The target was a cyclic nucleotide-binding domain-containing protein from unclassified Elusimicrobiota, and the starting design was a 92-residue minibinder.

Target sequence: MVYDKTPDELSWLLNFFMKVDMFSALSPEELYEVVRHIRKTNYRKDDRIVEQGTAGDSFFIISKGTAKAILKKDHKTVELGVLGPDQFFGEMALILDQPRSATVMAAEDLECFVLLKTDFQLLVSKNPVFAKIVQTASKERSSKINKKN

Starting design: GRVERVVRRMRRGLRRISREDLVDAYALFFYAAENGVEGVLEEAVREARSERLREYLERLLRLIREYGLSEEEERELMRRMAREAYREARRQ

Computed backbone of the complex, before any changes:
Amino acid sequence: MVYDKTPDELSWLLNFFMKVDMFSALSPEELYEVVRHIRKTNYRKDDRIVEQGTAGDSFFIISKGTAKAILKKDHKTVELGVLGPDQFFGEMALILDQPRSATVMAAEDLECFVLLKTDFQLLVSKNPVFAKIVQTASKERSSKINKKN
Amino acid sequence: GRVERVVRRMRRGLRRISREDLVDAYALFFYAAENGVEGVLEEAVREARSERLREYLERLLRLIREYGLSEEEERELMRRMAREAYREARRQ
């Protein structure tokens, strides 16, 4: 898979991870290697990035635009929240090893950086700050879903 | 060897570069190792927004040419310079 990232895009991703990687065991080579394999993906308004009930194999970081998380329950659609730049989603399925808990849909044109499961797991395993951030978000989001059920 | 000498001559100058520009340099140096060192650095010099980063990159290019580094030596230099920029960014 060929990456088409510019130096500016690489710098954005490295800055994102270096904020948390300050306390990690990843070498500069390992961090760069993870970052260079991250894919950039664009979505149009109303595109479904992840769909409730499907298997999860990816983690998403929003660089531009907004997305909304929705839950389908008992023939009703419940909006769980809005996600914008520097926020992420898709961690719950990977951390909990469960199907997607909610649908995430682009609220406007959206640009994401996408990590495959293995790269996400490497980051979590070697970066305690990142691990805490995604685990905290997973617990908060899981609690929201349980309250809406 | 020649790569180490360039690294030593260039190390001190990193302290004058802001943390944000050091992260940019770290990304640039690995990118250059993959995509053609002199070409990538020449473009970065032309497009640099920071005077200090531009001057640093110009000096680096000058030394690369002065020492007559092979393409493989240029790639190794970039990897080493990326590590130096990373370390300095983390220190700041």

The binder laid its second helix across a largely helical face of the target. Along that helix, Val23, Tyr26, Ala27, Phe30 and Tyr31 covered the target's Pro7, Leu10, Ser11, Leu14, Asn15, Met18, Pro28, Glu29 and Tyr32, while Asp24 and Glu34 made polar contacts. From the binder's fifth helix, Arg83 paired with the target's Glu29, and Tyr86 rested on its Met18 and Pro28. All structures and effects on binding described here were computed, not measured.

The first variant carried D24Y, replacing an aspartate that hydrogen-bonded to the target's Ser11. It was predicted to be a far better binder than the starting design. Tyr24 lay against the target's Pro7, Asp8 and Ser11, with a backbone hydrogen bond to Ser11, and the binder's Leu28 now reached Pro7 too. The ring probably helped by covering more surface and removing a negative charge near Asp8. D24Y was carried forward.

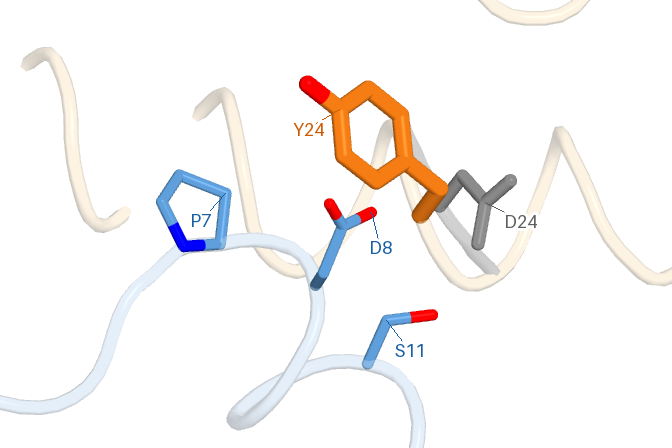
D24Y beside the target's Pro7, Asp8 and Ser11, with the old side chain in gray, the new one in orange and target residues in blue. Throughout, dashed lines are the polar contacts of just the one model drawn; the description keeps to bonds found in a majority of the models.

Next came Y31L with E34Q. Tyr31 had touched the target's Pro7 and Leu10, with a backbone hydrogen bond to Tyr32. Glu34 had hydrogen-bonded to the target's Tyr32 and formed a salt bridge with Arg36, close to the like-charged Glu33. Introducing the pair raised predicted binding, and both were kept. Leu31 contacted the target's Tyr3, Pro7 and Leu10, while Gln34 held on to Tyr32 without the salt bridge. Better nonpolar packing or relief of charge repulsion could explain the gain, but the two were not separated.

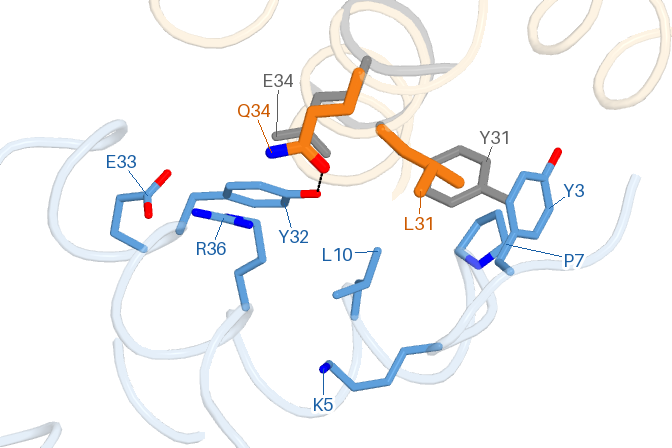
Y31L and E34Q with the target's Tyr3, Pro7, Leu10, Tyr32, Glu33 and Arg36.

Y26F removed the hydroxyl from a tyrosine that sat on the target's Leu14, Met18 and Pro28 and hydrogen-bonded to the Pro28 backbone. It amounted to a roughly neutral mutation for predicted binding and was not adopted. Phe26 touched the same residues without the hydrogen bond, suggesting that the ring did most of the work.

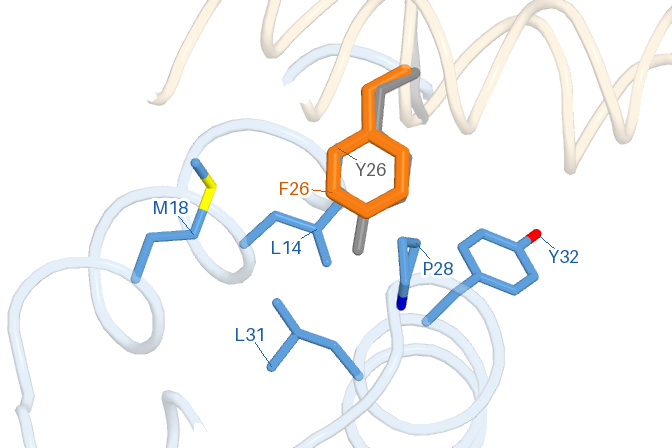
Y26F among the target's Leu14, Met18, Pro28, Leu31 and Tyr32.

A89L enlarged a fifth-helix alanine that only grazed the target's Met18. When it was modeled, the complex was destabilized relative to the best design so far. Leu89 made fuller contact with Met18, so the contacts did not explain the decline.

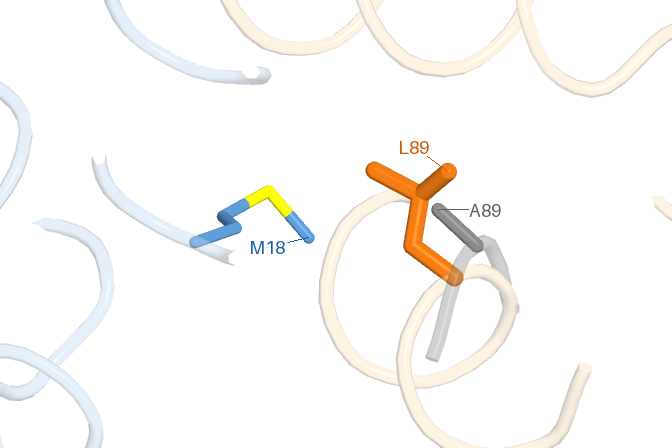
A89L next to the target's Met18.

L31F was then combined with R49L. Leu31 had touched the target's Tyr3, Pro7 and Leu10, and Arg49, in a binder loop, had formed a salt bridge with the target's Asp8. The binder bearing both was predicted to engage the target more tightly, and became the best design so far. Phe31 covered the target's Pro7 and Leu10 and regained the backbone hydrogen bond to Tyr32. Leu49 made no lasting contact, and the binder's Gln34 let go of Tyr32. The ring may have suited this nonpolar patch, though neither mutation was tested alone.

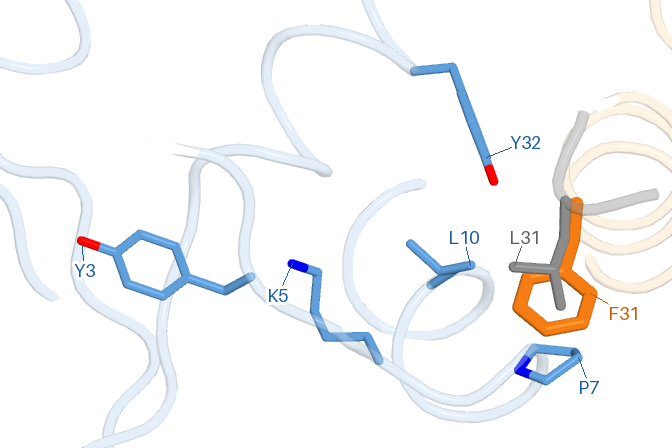
L31F with the target's Tyr3, Lys5, Pro7, Leu10 and Tyr32.

Q34N and R90S shortened two side chains. Gln34 now lay against the target's Arg36 and hydrogen-bonded to it, while Arg90, on the fifth helix, leaned on the target's Met18 and bonded to its backbone. This variant was predicted to be a worse binder than the best design so far. Asn34 only brushed the target's Tyr32 and Arg36, and Ser90 hardly reached Met18. Lost reach at either position could have been responsible.

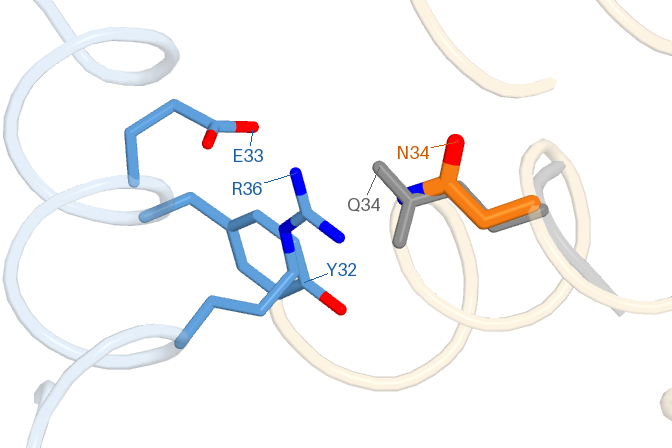
Q34N near the target's Tyr32, Glu33 and Arg36.

Y26L replaced the ring over the target's Leu14, Met18 and Pro28 with a branched side chain. Introducing it lowered predicted binding. Leu26 touched only Leu14, although the binder's Tyr86 gained contact with the target's Leu31. Since phenylalanine had been tolerated, this patch seemed to need the breadth of a ring.

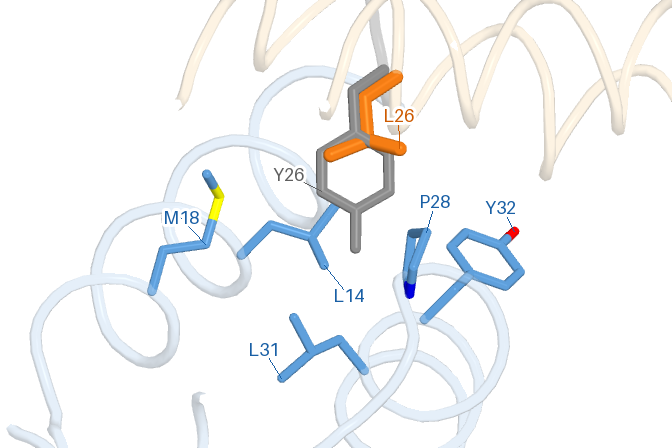
Y26L among the target's Leu14, Met18, Pro28, Leu31 and Tyr32.

Another variant joined Q34A, at the glutamine bonded to the target's Arg36, with R83Q, at the arginine salt-bridged to the target's Glu29. Together they were a downgrade to predicted binding. Ala34 had no stable contact, Gln83 just skimmed the target's Pro28, and the binder's Val23 slipped off the target's Leu14. Either lost polar interaction might have mattered.

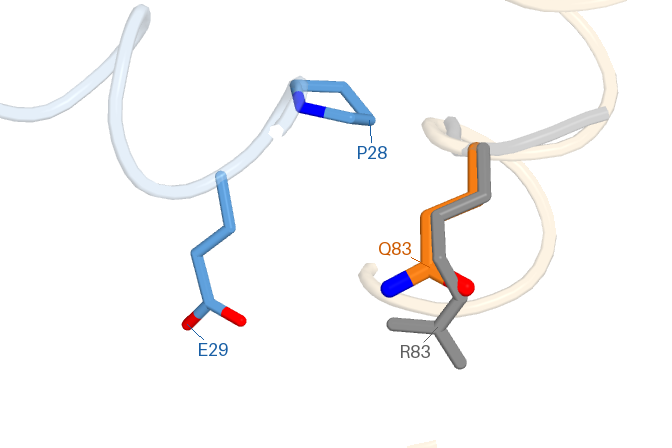
R83Q near the target's Pro28 and Glu29.

R19Y and Y24W both lay on the second helix, where Arg19 hydrogen-bonded to the target's Asn15 and Tyr24 covered its Pro7, Asp8 and Ser11. When the pair was modeled, the complex was strongly destabilized. Yet Tyr19 kept the bond to Asn15, and Trp24 retained the tyrosine's contacts and added a hydrogen bond to Asp8. The contacts offered no explanation, and neither mutation could be singled out.

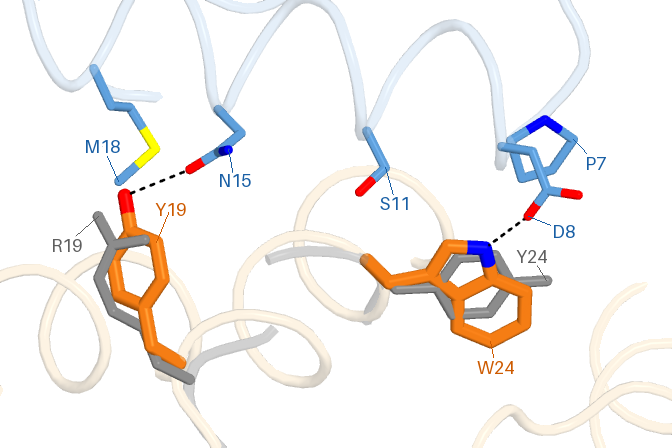
R19Y and Y24W with the target's Pro7, Asp8, Ser11, Asn15 and Met18.

Q34K put a positive charge in place of the glutamine bonded to the target's Arg36. The resulting binder was expected to engage the target less tightly than the best design so far. Lys34 formed a salt bridge with the target's Glu33 but also pressed against Arg36. With opposite charges side by side on the target, attraction to one probably came with repulsion from the other.

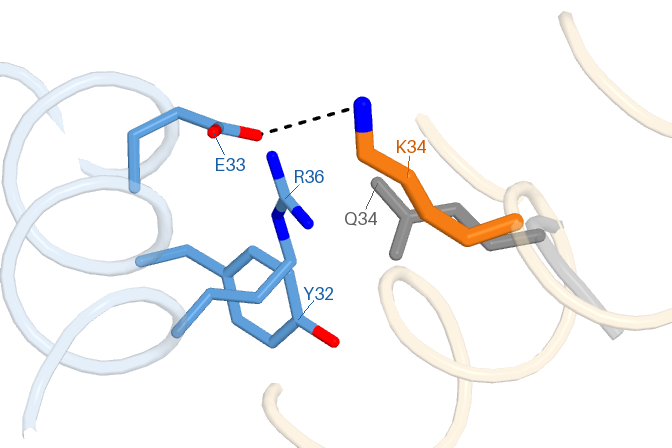
Q34K beside the target's Tyr32, Glu33 and Arg36.

Y24F was paired with A27S. Tyr24 had covered the target's Pro7, Asp8 and Ser11, and Ala27 had nestled against its Leu10 and Ser11. This variant was predicted to be a far worse binder. Phe24 lost Asp8, Ser27 added a hydrogen bond to the Pro7 backbone, and the binder's Leu28 lost contact with Pro7. The cost may have come from removing the hydroxyl at position 24, adding one in the snug space at 27, or both.

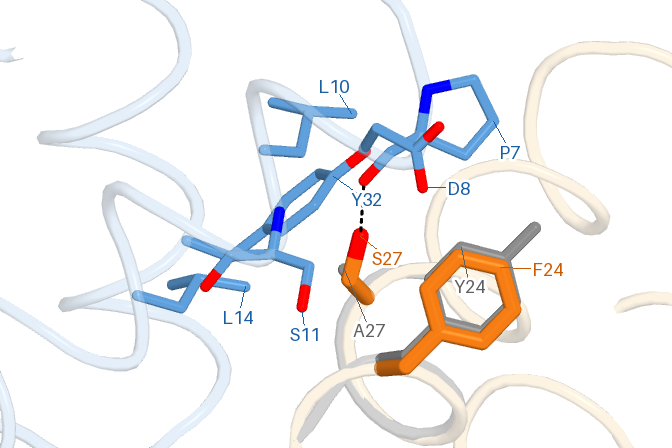
Y24F and A27S with the target's Pro7, Asp8, Leu10, Ser11, Leu14 and Tyr32.

Q34T and R83Y again altered the binder's partners for the target's Arg36 and Glu29. Introducing them lowered predicted binding. Thr34 made no persistent contact, and Tyr83 rested on the target's Pro28 instead of Glu29. That packing apparently could not make up for the lost hydrogen bond and salt bridge.

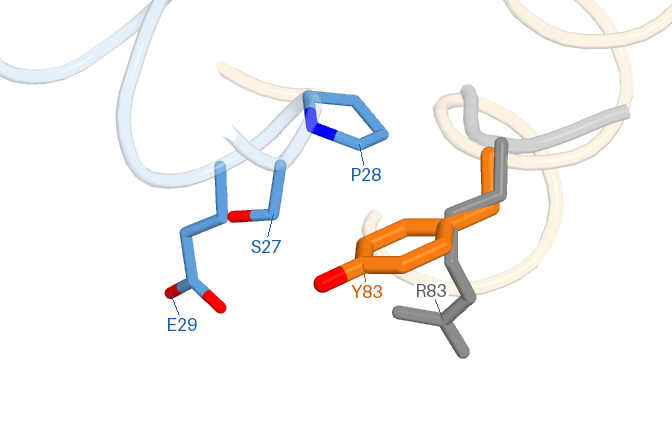
R83Y near the target's Ser27, Pro28 and Glu29.

F30W enlarged the ring lying against the target's Glu29 and Tyr32. It was a large downgrade to predicted binding. Trp30 touched the same residues, and the binder's Gln34 gained a hydrogen bond to Tyr32. However, the binder's Tyr26 left the target's Met18, Phe31 lost its backbone bond to Tyr32, and Arg83 no longer lay against Glu29. The bulkier ring probably unsettled its neighbors.

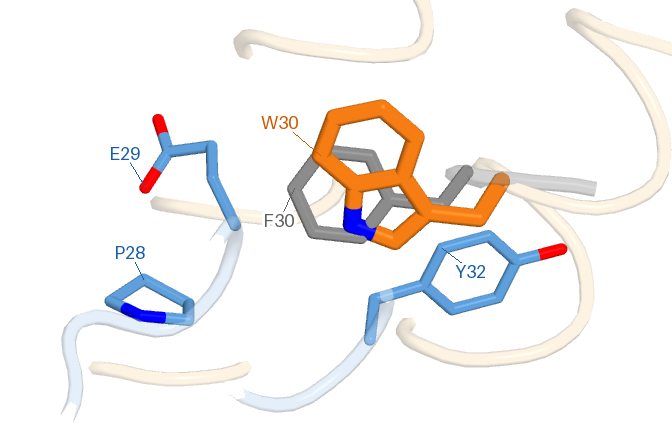
F30W against the target's Pro28, Glu29 and Tyr32.

R90T changed only the arginine that rested on the target's Met18 and bonded to its backbone. When it was modeled, the complex was greatly destabilized. No reliable binding arrangement emerged, so the new contacts could not be read. Threonine was plausibly too short to reach that backbone, as serine had been.

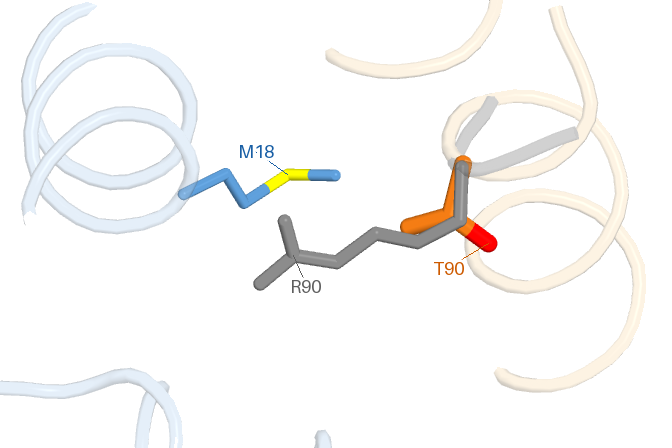
R90T with the target's Met18.

L28I swapped the leucine touching the target's Pro7 for its isomer. The binder bearing it was predicted to engage the target far less tightly than the best design so far. Ile28 still touched Pro7, but the binder's Tyr24 lost contact with the target's Asp8. Branching nearer the backbone may have nudged that ring, though so small a shift hardly accounted for so large a drop.

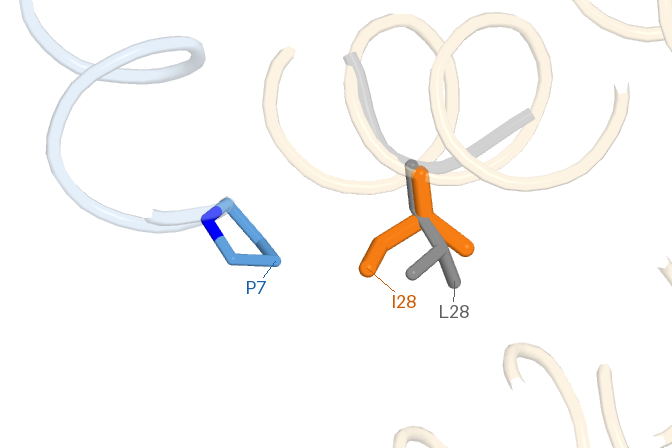
L28I beside the target's Pro7.

The best design overall carried D24Y, Y31F (by way of leucine), E34Q and R49L. It was predicted to bind far better than the starting design, with a confidently modeled interface.

Final design: GRVERVVRRMRRGLRRISREDLVYAYALFFFAAQNGVEGVLEEAVREALSERLREYLERLLRLIREYGLSEEEERELMRRMAREAYREARRQ

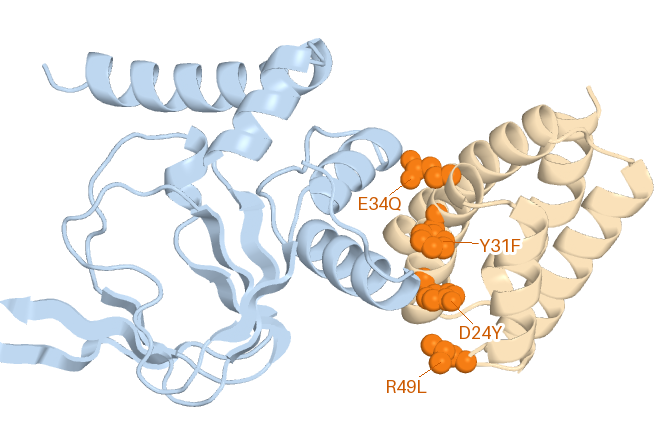
The whole final complex, with the target in pale blue, the binder in pale orange and the side chains that differ from the start as orange spheres.

Against this target, the predictions favored a helix presenting well-fitted rings: tyrosine at binder position 24 over the target's Pro7, Asp8 and Ser11, tyrosine or phenylalanine at 26 over Leu14, Met18 and Pro28, and phenylalanine at 30 against Glu29 and Tyr32. Leucine was preferred at 28 beside the target's Pro7. Phenylalanine at 31 and a small alanine at 27 completed this core, although the evidence for them came from paired mutations.

Around that core, the predictions favored long polar side chains: neutral glutamine at 34 beside the target's Glu33 and Arg36, arginine at 90 reaching the Met18 backbone and, less certainly, arginine at 83 for Glu29. They disfavored shortening those side chains, as well as leucine at 26 or 89, isoleucine at 28, tryptophan at 30 and lysine at 34. Extra bulk or a new hydrogen bond was no guarantee of better predicted binding, particularly when neighboring contacts were lost.